# Side-chain chemistry along an open sheet edge: a minibinder for a TPM domain

The site on this TPM domain-containing protein from Pasteurellaceae posed a double chemical problem. An exposed strand offered backbone hydrogen bonds, but any strand pairing with it also had to fit its side chains among the nonpolar, polar and charged groups of the neighbouring helices and loops.

Target sequence: MQRIPFLTNKLPIDIHKIEQAIAELEQQTTAELRVVVERKAKGKGNAIMRANQLFDELNMRATSARNGVLIYLSFKPHHLAIVGDHAIHEKVGQVFWQSIYDQMKLACQQTHYTQAICHGIQQVSIQLAKHFPHQPGDINELDNEVVIK

Starting minibinder, 76 residues: MKELTVKETFELYKKYKDVYVRAIDVDGIVTFHARLGKKEYFVTLNYNDEIDKKIIEELYEELNNLKFKVIFVGKF

Predicted structure:
């Protein structure tokens, strides 16, 4: 499981609520979801390149199921990205991602950043629990750390 | 980086199973970006167009055996 690199007290998000939402997701599914928040976007402000780089760096492909999800948010500039691996995309399709992205974007525009992220986690969790359920009795590692950069 | 037709894109994916592909979706405008060694290719389609929507869905189905991911990104 990925470790938390850094934390900043200047971000307008409730890290504990986000980590709790991730922990609840990990109890219901074998899939992994990670959240990355940046005060200032790296990669010359190219959110597409940055989200892709973060997905690879966090080793989201370590699971053989190819069902990882990344939620990325930056504040300078204001960017939101959702990255999904192909196994989850096959189950949920294009309309699902677009709907969640649009709902999160609206909440971010209202400065409700924690709500936006938690909503995204909850909506993805429903699908991950449905399509990639956690088996009772399996040994698992519970990791709910948010990555703050 | 070279823009391909839809037909050329399908041929690329069928011929080279080790190509690395990213599907980048910005508000329904979907770019399938492929890297094969040092060469980069792309095709851009509009999910809000009925013909392009079907093609996008077929491209995703072809990608099942390749490395790919879906990226939704934008400003808020």
């Amino acid at each position: 499981m990925q470790r938390i690199p850094f934390l900043t007290n200047k971000l307008p998000i409730d890290i504990h609520k986000i980590e709790q939402a991730i922990a609840e997701l990990e109890q219901q599914t074998t899939a992994e979801l990670r959240v990355v928040v940046e005060r200032k976007a790296k990669g010359k402000g190219n959110a597409i390149m940055r989200a892709n780089q973060l997905f690879d760096e966090l080793n989201m492909r370590a699971t053989s199921a190819r069902n990882g999800v990344l939620i990325y948010l930056s504040f300078k500039p204001h960017h939101l990205a959702i990255v999904g691996d192909h196994a989850i995309h096959e189950k949920v399709g294009q309309v699902f991602w677009q709907s969640i992205y649009d709902q999160m974007k609206l909440a971010c525009q209202q400065t409700h950043y924690t709500q936006a992220i938690c909503h995204g986690i909850q909506q993805v969790s429903i699908q991950l629990a449905k399509h990639f359920p956690h088996q009772p009795g399996d040994i698992n590692e519970l990791d709910n750390e948010v990555v703050i950069k | 980086m070279k823009e391909l037709t839809v037909k050329e894109t399908f041929e690329l994916y069928k011929k080279y199973k080790d190509v690395y592909v990213r599907a980048i979706d910005v508000d329904g405008i979907v770019t399938f970006h492929a890297r094969l060694g040092k060469k980069e290719y792309f095709v851009t389609l509009n999910y809000n167009d009925e013909i392009d929507k079907k093609i996008i869905e077929e491209l995703y189905e072809e990608l099942n055996n390749l490395k790919f991911k879906v990226i939704f990104v934008g400003k808020f």

All structures and binding outcomes described here were computed, and none was measured.

At the start, the binder's fourth strand paired through the backbones of Val70, Phe72 and Gly74 with target Gly84, Ile82 and Leu80. Each mutant was made from the running best and compared with it. Edited positions always belong to the binder.

## 1. Lys69 to Glu

The prediction for Lys69 to Glu was greatly improved binding, and this mutant became the running best. On the pairing strand, lysine had hydrogen-bonded to target Asn52 and formed a salt bridge with Asp56. Glutamate gave those up, stayed against target Phe55 and bridged to the loop residues Arg61 and Arg66. Binder Tyr20 also gained a hydrogen bond to target Arg61. Pairing with the arginines apparently outweighed the new like-charge approaches, Glu69 to target Asp85 and binder Lys67 to target Arg66.

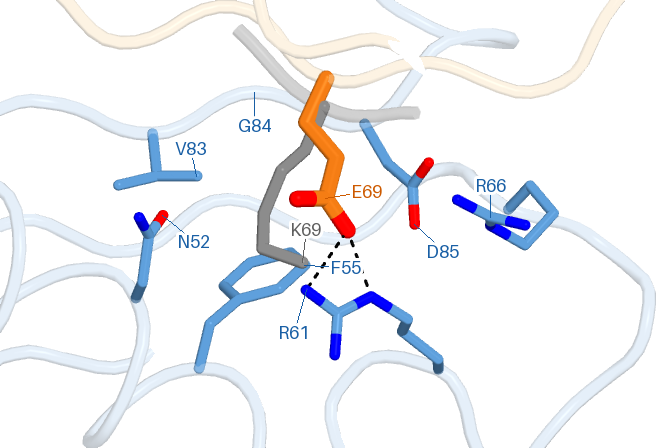
Lys69 to Glu, with the old side chain in gray, the new in orange and target residues, including Phe55, Arg61 and Arg66, in blue. Only one of the repeated predictions is pictured each time, with dashes for its possible hydrogen bonds; the text follows the consensus of the predictions, so the two can differ.

## 2. Arg22 to Gln and Tyr60 to Phe

Together, Arg22 to Gln and Tyr60 to Phe seemed to help predicted binding, and both were carried forward. In the first strand, Gln22 hydrogen-bonded to target Asn52, where arginine had only rested. In the second helix, Phe60 kept its ring against target His89 and Gln94 but lost the hydroxyl's bond to Gln94. Binder Tyr47 and Phe68 also reached target Val95 and Glu90, respectively. Neither edit could be credited alone.

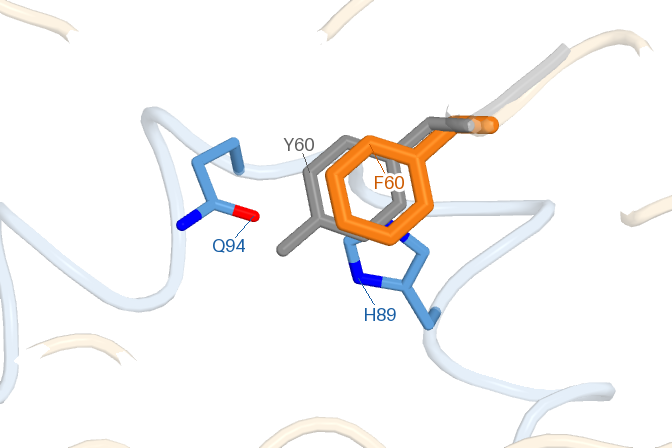
Tyr60 to Phe beside target His89 and Gln94.

## 3. Val73 to Trp

In the model, Val73 to Trp appeared to leave the binder far worse at binding, so valine stayed. Valine had projected from the pairing strand toward target Ala47, Ile48 and Ala81. Tryptophan reached target Tyr72 and His79 but lost Ile48, and binder Val70 no longer packed against target Gly84. The indole was probably too bulky for this space between helix and sheet.

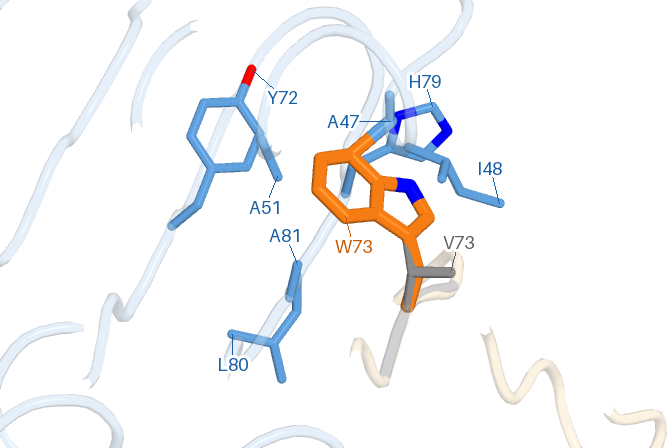
Val73 to Trp among target Ala47, Ile48, Tyr72, His79 and Ala81.

## 4. Phe68 to Leu and Phe72 to Val

The binder was changed by Phe68 to Leu and Phe72 to Val. Weaker computed binding followed, and neither was kept. Both strand positions held their backbone hydrogen bonds, but Leu68 lost packing with target His86 and Glu90, and Val72 lost Gln94 and Gln98. Binder Tyr47 also came away from target Gln94 and Val95. Poorer coverage of the target's helices was a plausible cause, with each edit's share unknown.

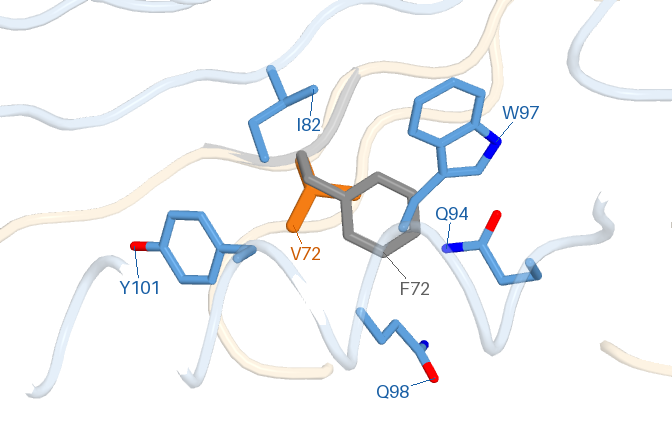
Phe72 to Val with target Ile82, Gln94, Trp97, Gln98 and Tyr101.

## 5. Tyr47 to Gly and Phe76 to Leu

Tyr47 to Gly with Phe76 to Leu amounted to a large downgrade in predicted binding, and the pair was dropped. The mutant could not be placed reliably, so its contacts were unknown. Previously, the loop residue Tyr47 had lain on target Gln94 and Val95, while the terminal Phe76 sat among target Leu73, His78, His79, Leu80, Cys108 and Tyr113. Losing either ring could have mattered.

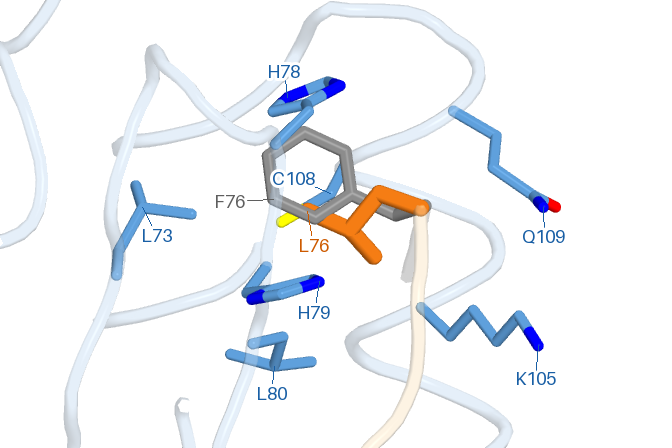
Phe76 to Leu with target Leu73, His78, Leu80 and Cys108.

## 6. Glu69 to Trp

When Glu69 to Trp went into the binder, predicted affinity fell sharply, and glutamate stayed. No dependable bound structure emerged. A neutral indole could not replace the salt bridges to target Arg61 and Arg66, and its bulk may have been a further burden beside target Phe55 and Asp85.

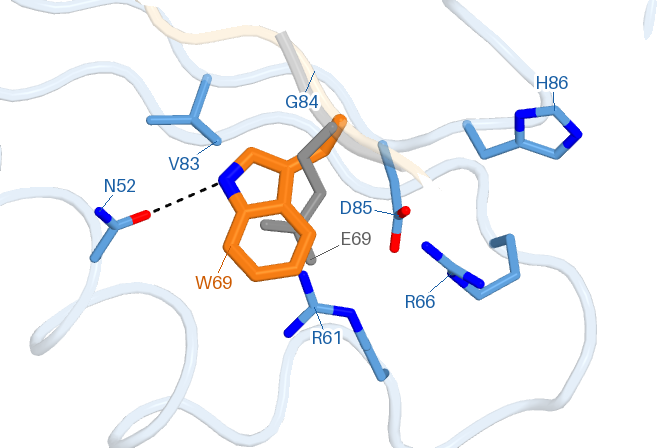
Glu69 to Trp with target Arg61, Arg66 and Asp85.

## 7. Lys75 to Arg and Phe76 to Tyr

For Lys75 to Arg with Phe76 to Tyr, the model returned essentially unaltered binding, and the running best stood. Arg75 lay against target His79 as lysine had. Tyr76 kept the phenylalanine's neighbours and added a hydrogen bond to the backbone of target Ser74. Both conservative edits seemed tolerated, with the new bond perhaps only repaying the cost of taking a hydroxyl out of water.

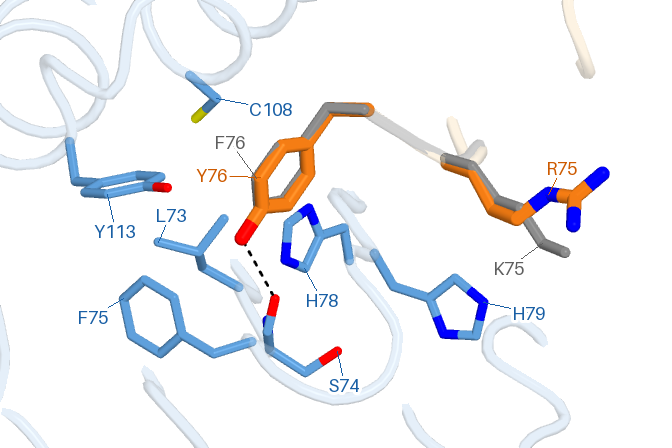
Lys75 to Arg and Phe76 to Tyr with target Ser74, His78, His79 and Tyr113.

## 8. Ile71 to Val and Gly74 to Ser

Ile71 to Val and Gly74 to Ser seemed to hurt modelled binding badly, and both were discarded. Val71 kept target Val83 and added Ile48. Ser74 held its strand pairing and made side-chain hydrogen bonds to target Tyr101 and Lys105. These local gains did not explain the result. Farther away, binder Glu69 lost its bridge to target Arg66 and Phe68 lost target Glu90, suggesting that the strand had settled less favorably.

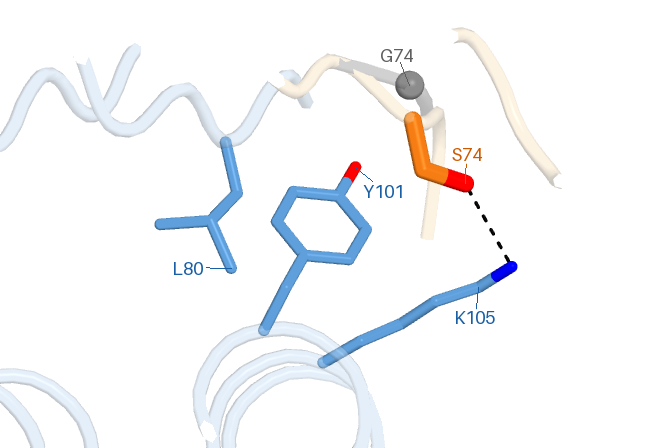
Gly74 to Ser with target Leu80, Tyr101 and Lys105.

## 9. Phe68 to Tyr and Val73 to Ile

In the model, Phe68 to Tyr and Val73 to Ile left binding about where it had been, and the mutant was not adopted. Tyr68 stayed against target His86 and His89 but lost Glu90. Ile73 met target Ala47, Ile48 and Ala81 just as valine had, so this spot apparently had room for one more carbon on a branched side chain.

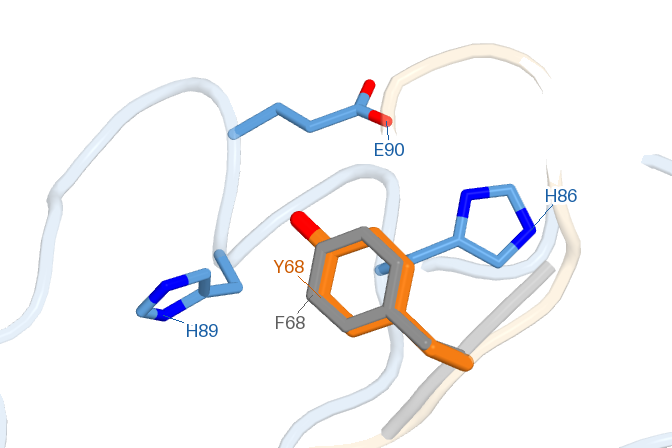
Phe68 to Tyr beside target His86, His89 and Glu90.

## 10. Glu69 to Gln

The edit was Glu69 to Gln, and a large impairment in predicted binding followed, so glutamate remained. Glutamine still touched target Phe55 and Asp85, but offered only a hydrogen bond to Arg61 in place of the arginine salt bridges. Some packing by binder Tyr47, Lys67 and Phe68 also disappeared. Because glutamine nearly matches glutamate in shape, the comparison pointed to negative charge as the useful property, consistent with the lysine and tryptophan results.

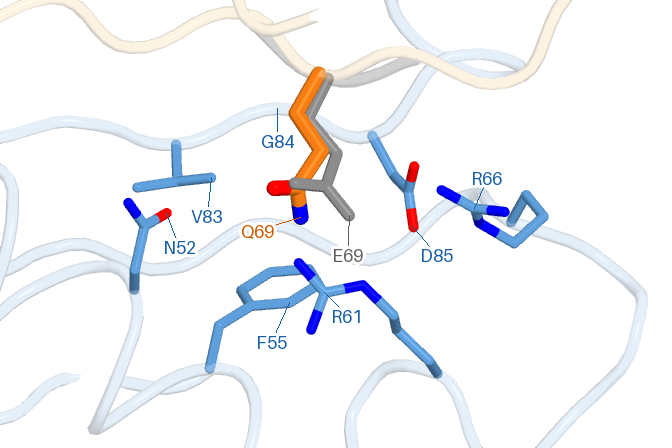
Glu69 to Gln with target Phe55, Arg61, Arg66 and Asp85.

## 11. Asn64 to Lys and Phe68 to Tyr

Asn64 to Lys with Phe68 to Tyr counted as an upgrade to computed binding, and both joined the running best. Tyr68 kept the ring's contacts and hydrogen-bonded to target Glu90. Lys64, in the second helix, rested on that glutamate as asparagine had, possibly adding attraction, although no salt bridge appeared. Binder Asp25 and Tyr47 both picked up target Gln98. Tyr68 had brought no net gain alongside Ile73, so the benefit may have come from Lys64 or from the combination.

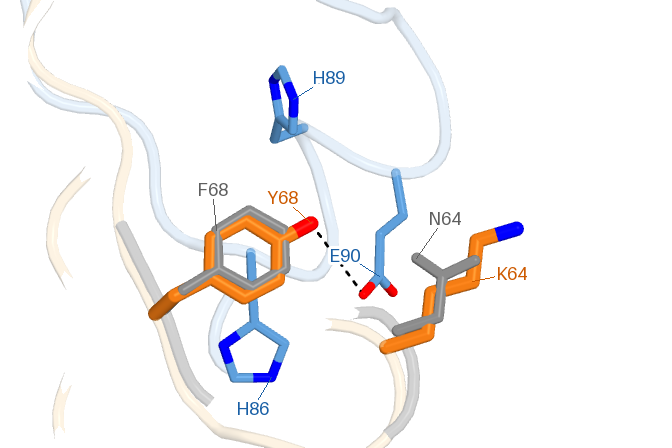
Asn64 to Lys and Phe68 to Tyr with target His86, His89 and Glu90.

## 12. Lys67 to Glu and Val70 to Ala

With Lys67 to Glu and Val70 to Ala in the binder, expected affinity dropped steeply, and neither was retained. In the loop, Glu67 turned a like-charge approach to target Arg66 into a salt bridge. Ala70 kept its backbone bond but lost packing with target Gly84 and Trp97, and binder Tyr68 switched its hydrogen bond from target Glu90 to His89. The lost nonpolar contact may have cost more than the charge pair returned.

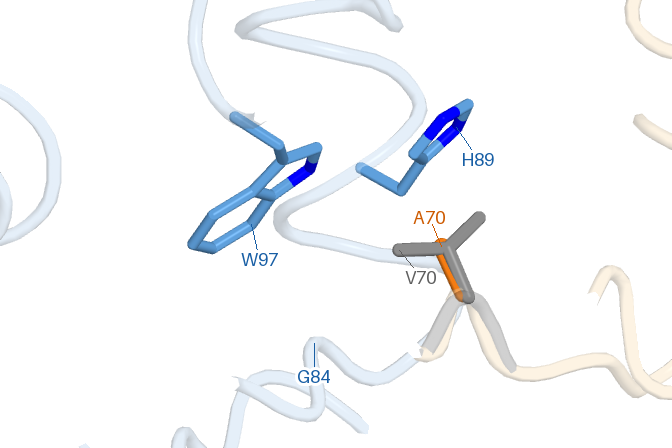
Val70 to Ala with target Gly84, His89 and Trp97.

## 13. Phe60 to Thr and Phe76 to Val

The model's output for Phe60 to Thr with Phe76 to Val was severely impaired binding, and both phenylalanines stayed. Thr60 only grazed target His89 and no longer reached Gln94. Val76 kept its backbone bond to target His78 and met Lys105, but lost Leu73 and Tyr113. Both short side chains probably left space that the rings had filled.

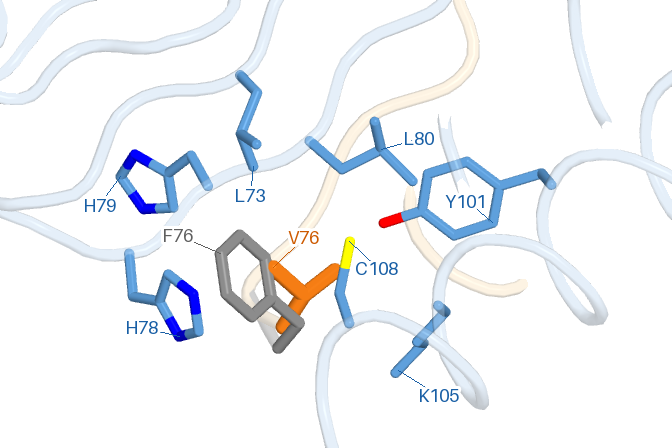
Phe76 to Val with target Leu73, His78, Leu80, Lys105 and Cys108.

## 14. Lys64 to Met and Phe76 to Gln

Lys64 to Met and Phe76 to Gln appeared to do great harm to predicted binding, and the running best was unchanged. With no trustworthy placement of the mutant, any explanation rested on chemistry. Methionine removed a positive charge beside target Glu90, and glutamine offered a polar amide to the largely nonpolar pocket around target Leu73, Leu80 and Cys108.

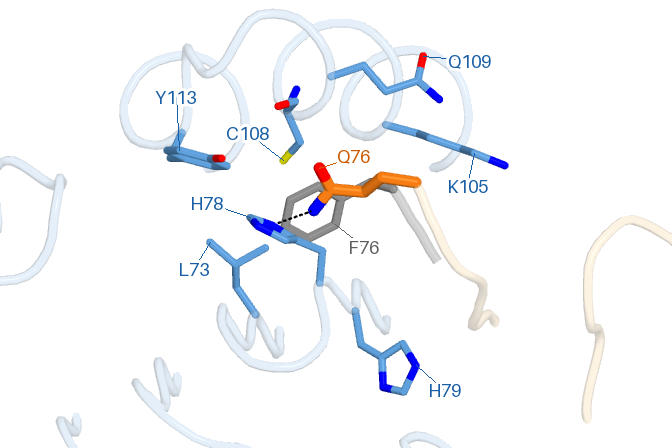
Phe76 to Gln with target Leu73, His78, Cys108 and Tyr113.

## 15. Val70 to Ser and Ile71 to Trp

As modelled, Val70 to Ser and Ile71 to Trp made a much poorer binder, and both were set aside. Ser70 hydrogen-bonded to target His89 but, like alanine, lost packing with Gly84 and Trp97. On the strand's other face, Trp71 kept target Val83 and spread onto Ile48, Ala51 and Asn52, while binder Asp25 and Tyr47 lost target Gln98. A gap at position 70, crowding at 71, or both could have been responsible.

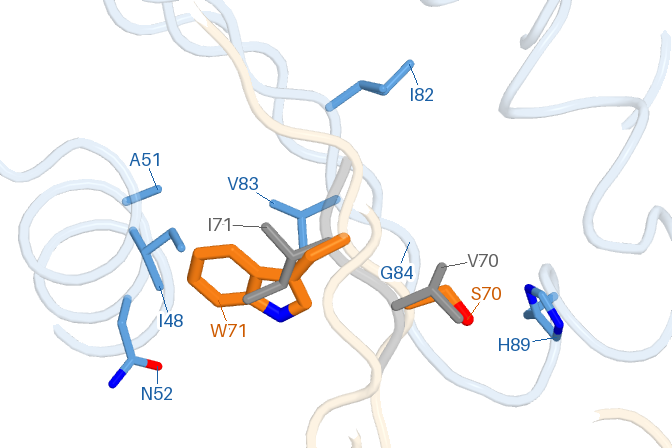
Val70 to Ser and Ile71 to Trp with target Ile48, Asn52, Val83, Gly84 and His89.

## 16. Ile24 to Val and Phe76 to Lys

Once Ile24 to Val and Phe76 to Lys were introduced, computed affinity fell a long way, and neither was kept. The bound arrangement was too uncertain to assign contacts. Valine shortened a first-strand side chain that had touched target Ile48, while lysine brought charge to the phenylalanine's pocket. The latter was the harsher chemical change, though its effect was not isolated.

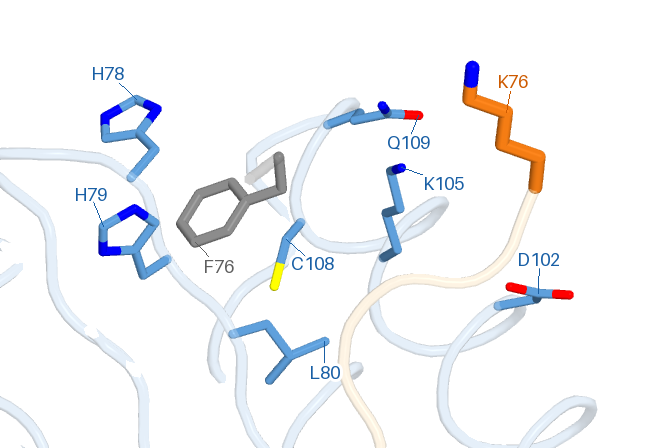
Phe76 to Lys, laid onto the earlier design's pose, with target His78, Leu80, Lys105 and Cys108.

## What the target wants from a binder

The best design overall was mutant 11, predicted to bind far better than the start and modelled with a confident interface. It carried Arg22 to Gln, Tyr60 to Phe, Asn64 to Lys, Phe68 to Tyr and Lys69 to Glu.

Final sequence: MKELTVKETFELYKKYKDVYVQAIDVDGIVTFHARLGKKEYFVTLNYNDEIDKKIIEELFEELKNLKYEVIFVGKF

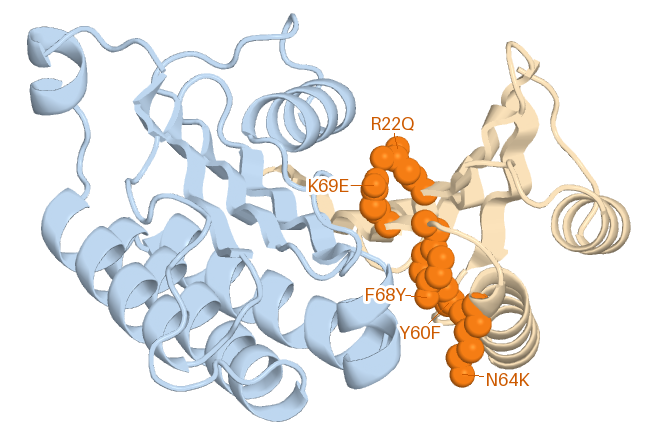
The final complex, with the target in pale blue, the binder in pale orange and side chains that differ from the start as orange spheres.

The predictions favored an interface carried by binder residues 68 to 76, paired with the target's sheet edge. The clearest preference was a negative charge at 69, facing target Arg61 and Arg66. Position 73 suited valine and seemed to accept isoleucine, but not tryptophan.

The remaining preferences came from paired edits and were less certain. Along the binder's strand, they favored Val70, Ile71 and Gly74, with aromatic rings at 68 and 72 against the target's helices and phenylalanine or tyrosine at 76. Around it, they favored Gln22, Tyr47 and Phe60, with Lys64 joining Tyr68 beside target Glu90.

The models argued against removing the charge at 69, putting small or polar residues at 70, adding large rings at 71 or 73, and giving up the ring at 76. Extra hydrogen bonds or salt bridges did not rescue mutants that also lost established contacts along the strand.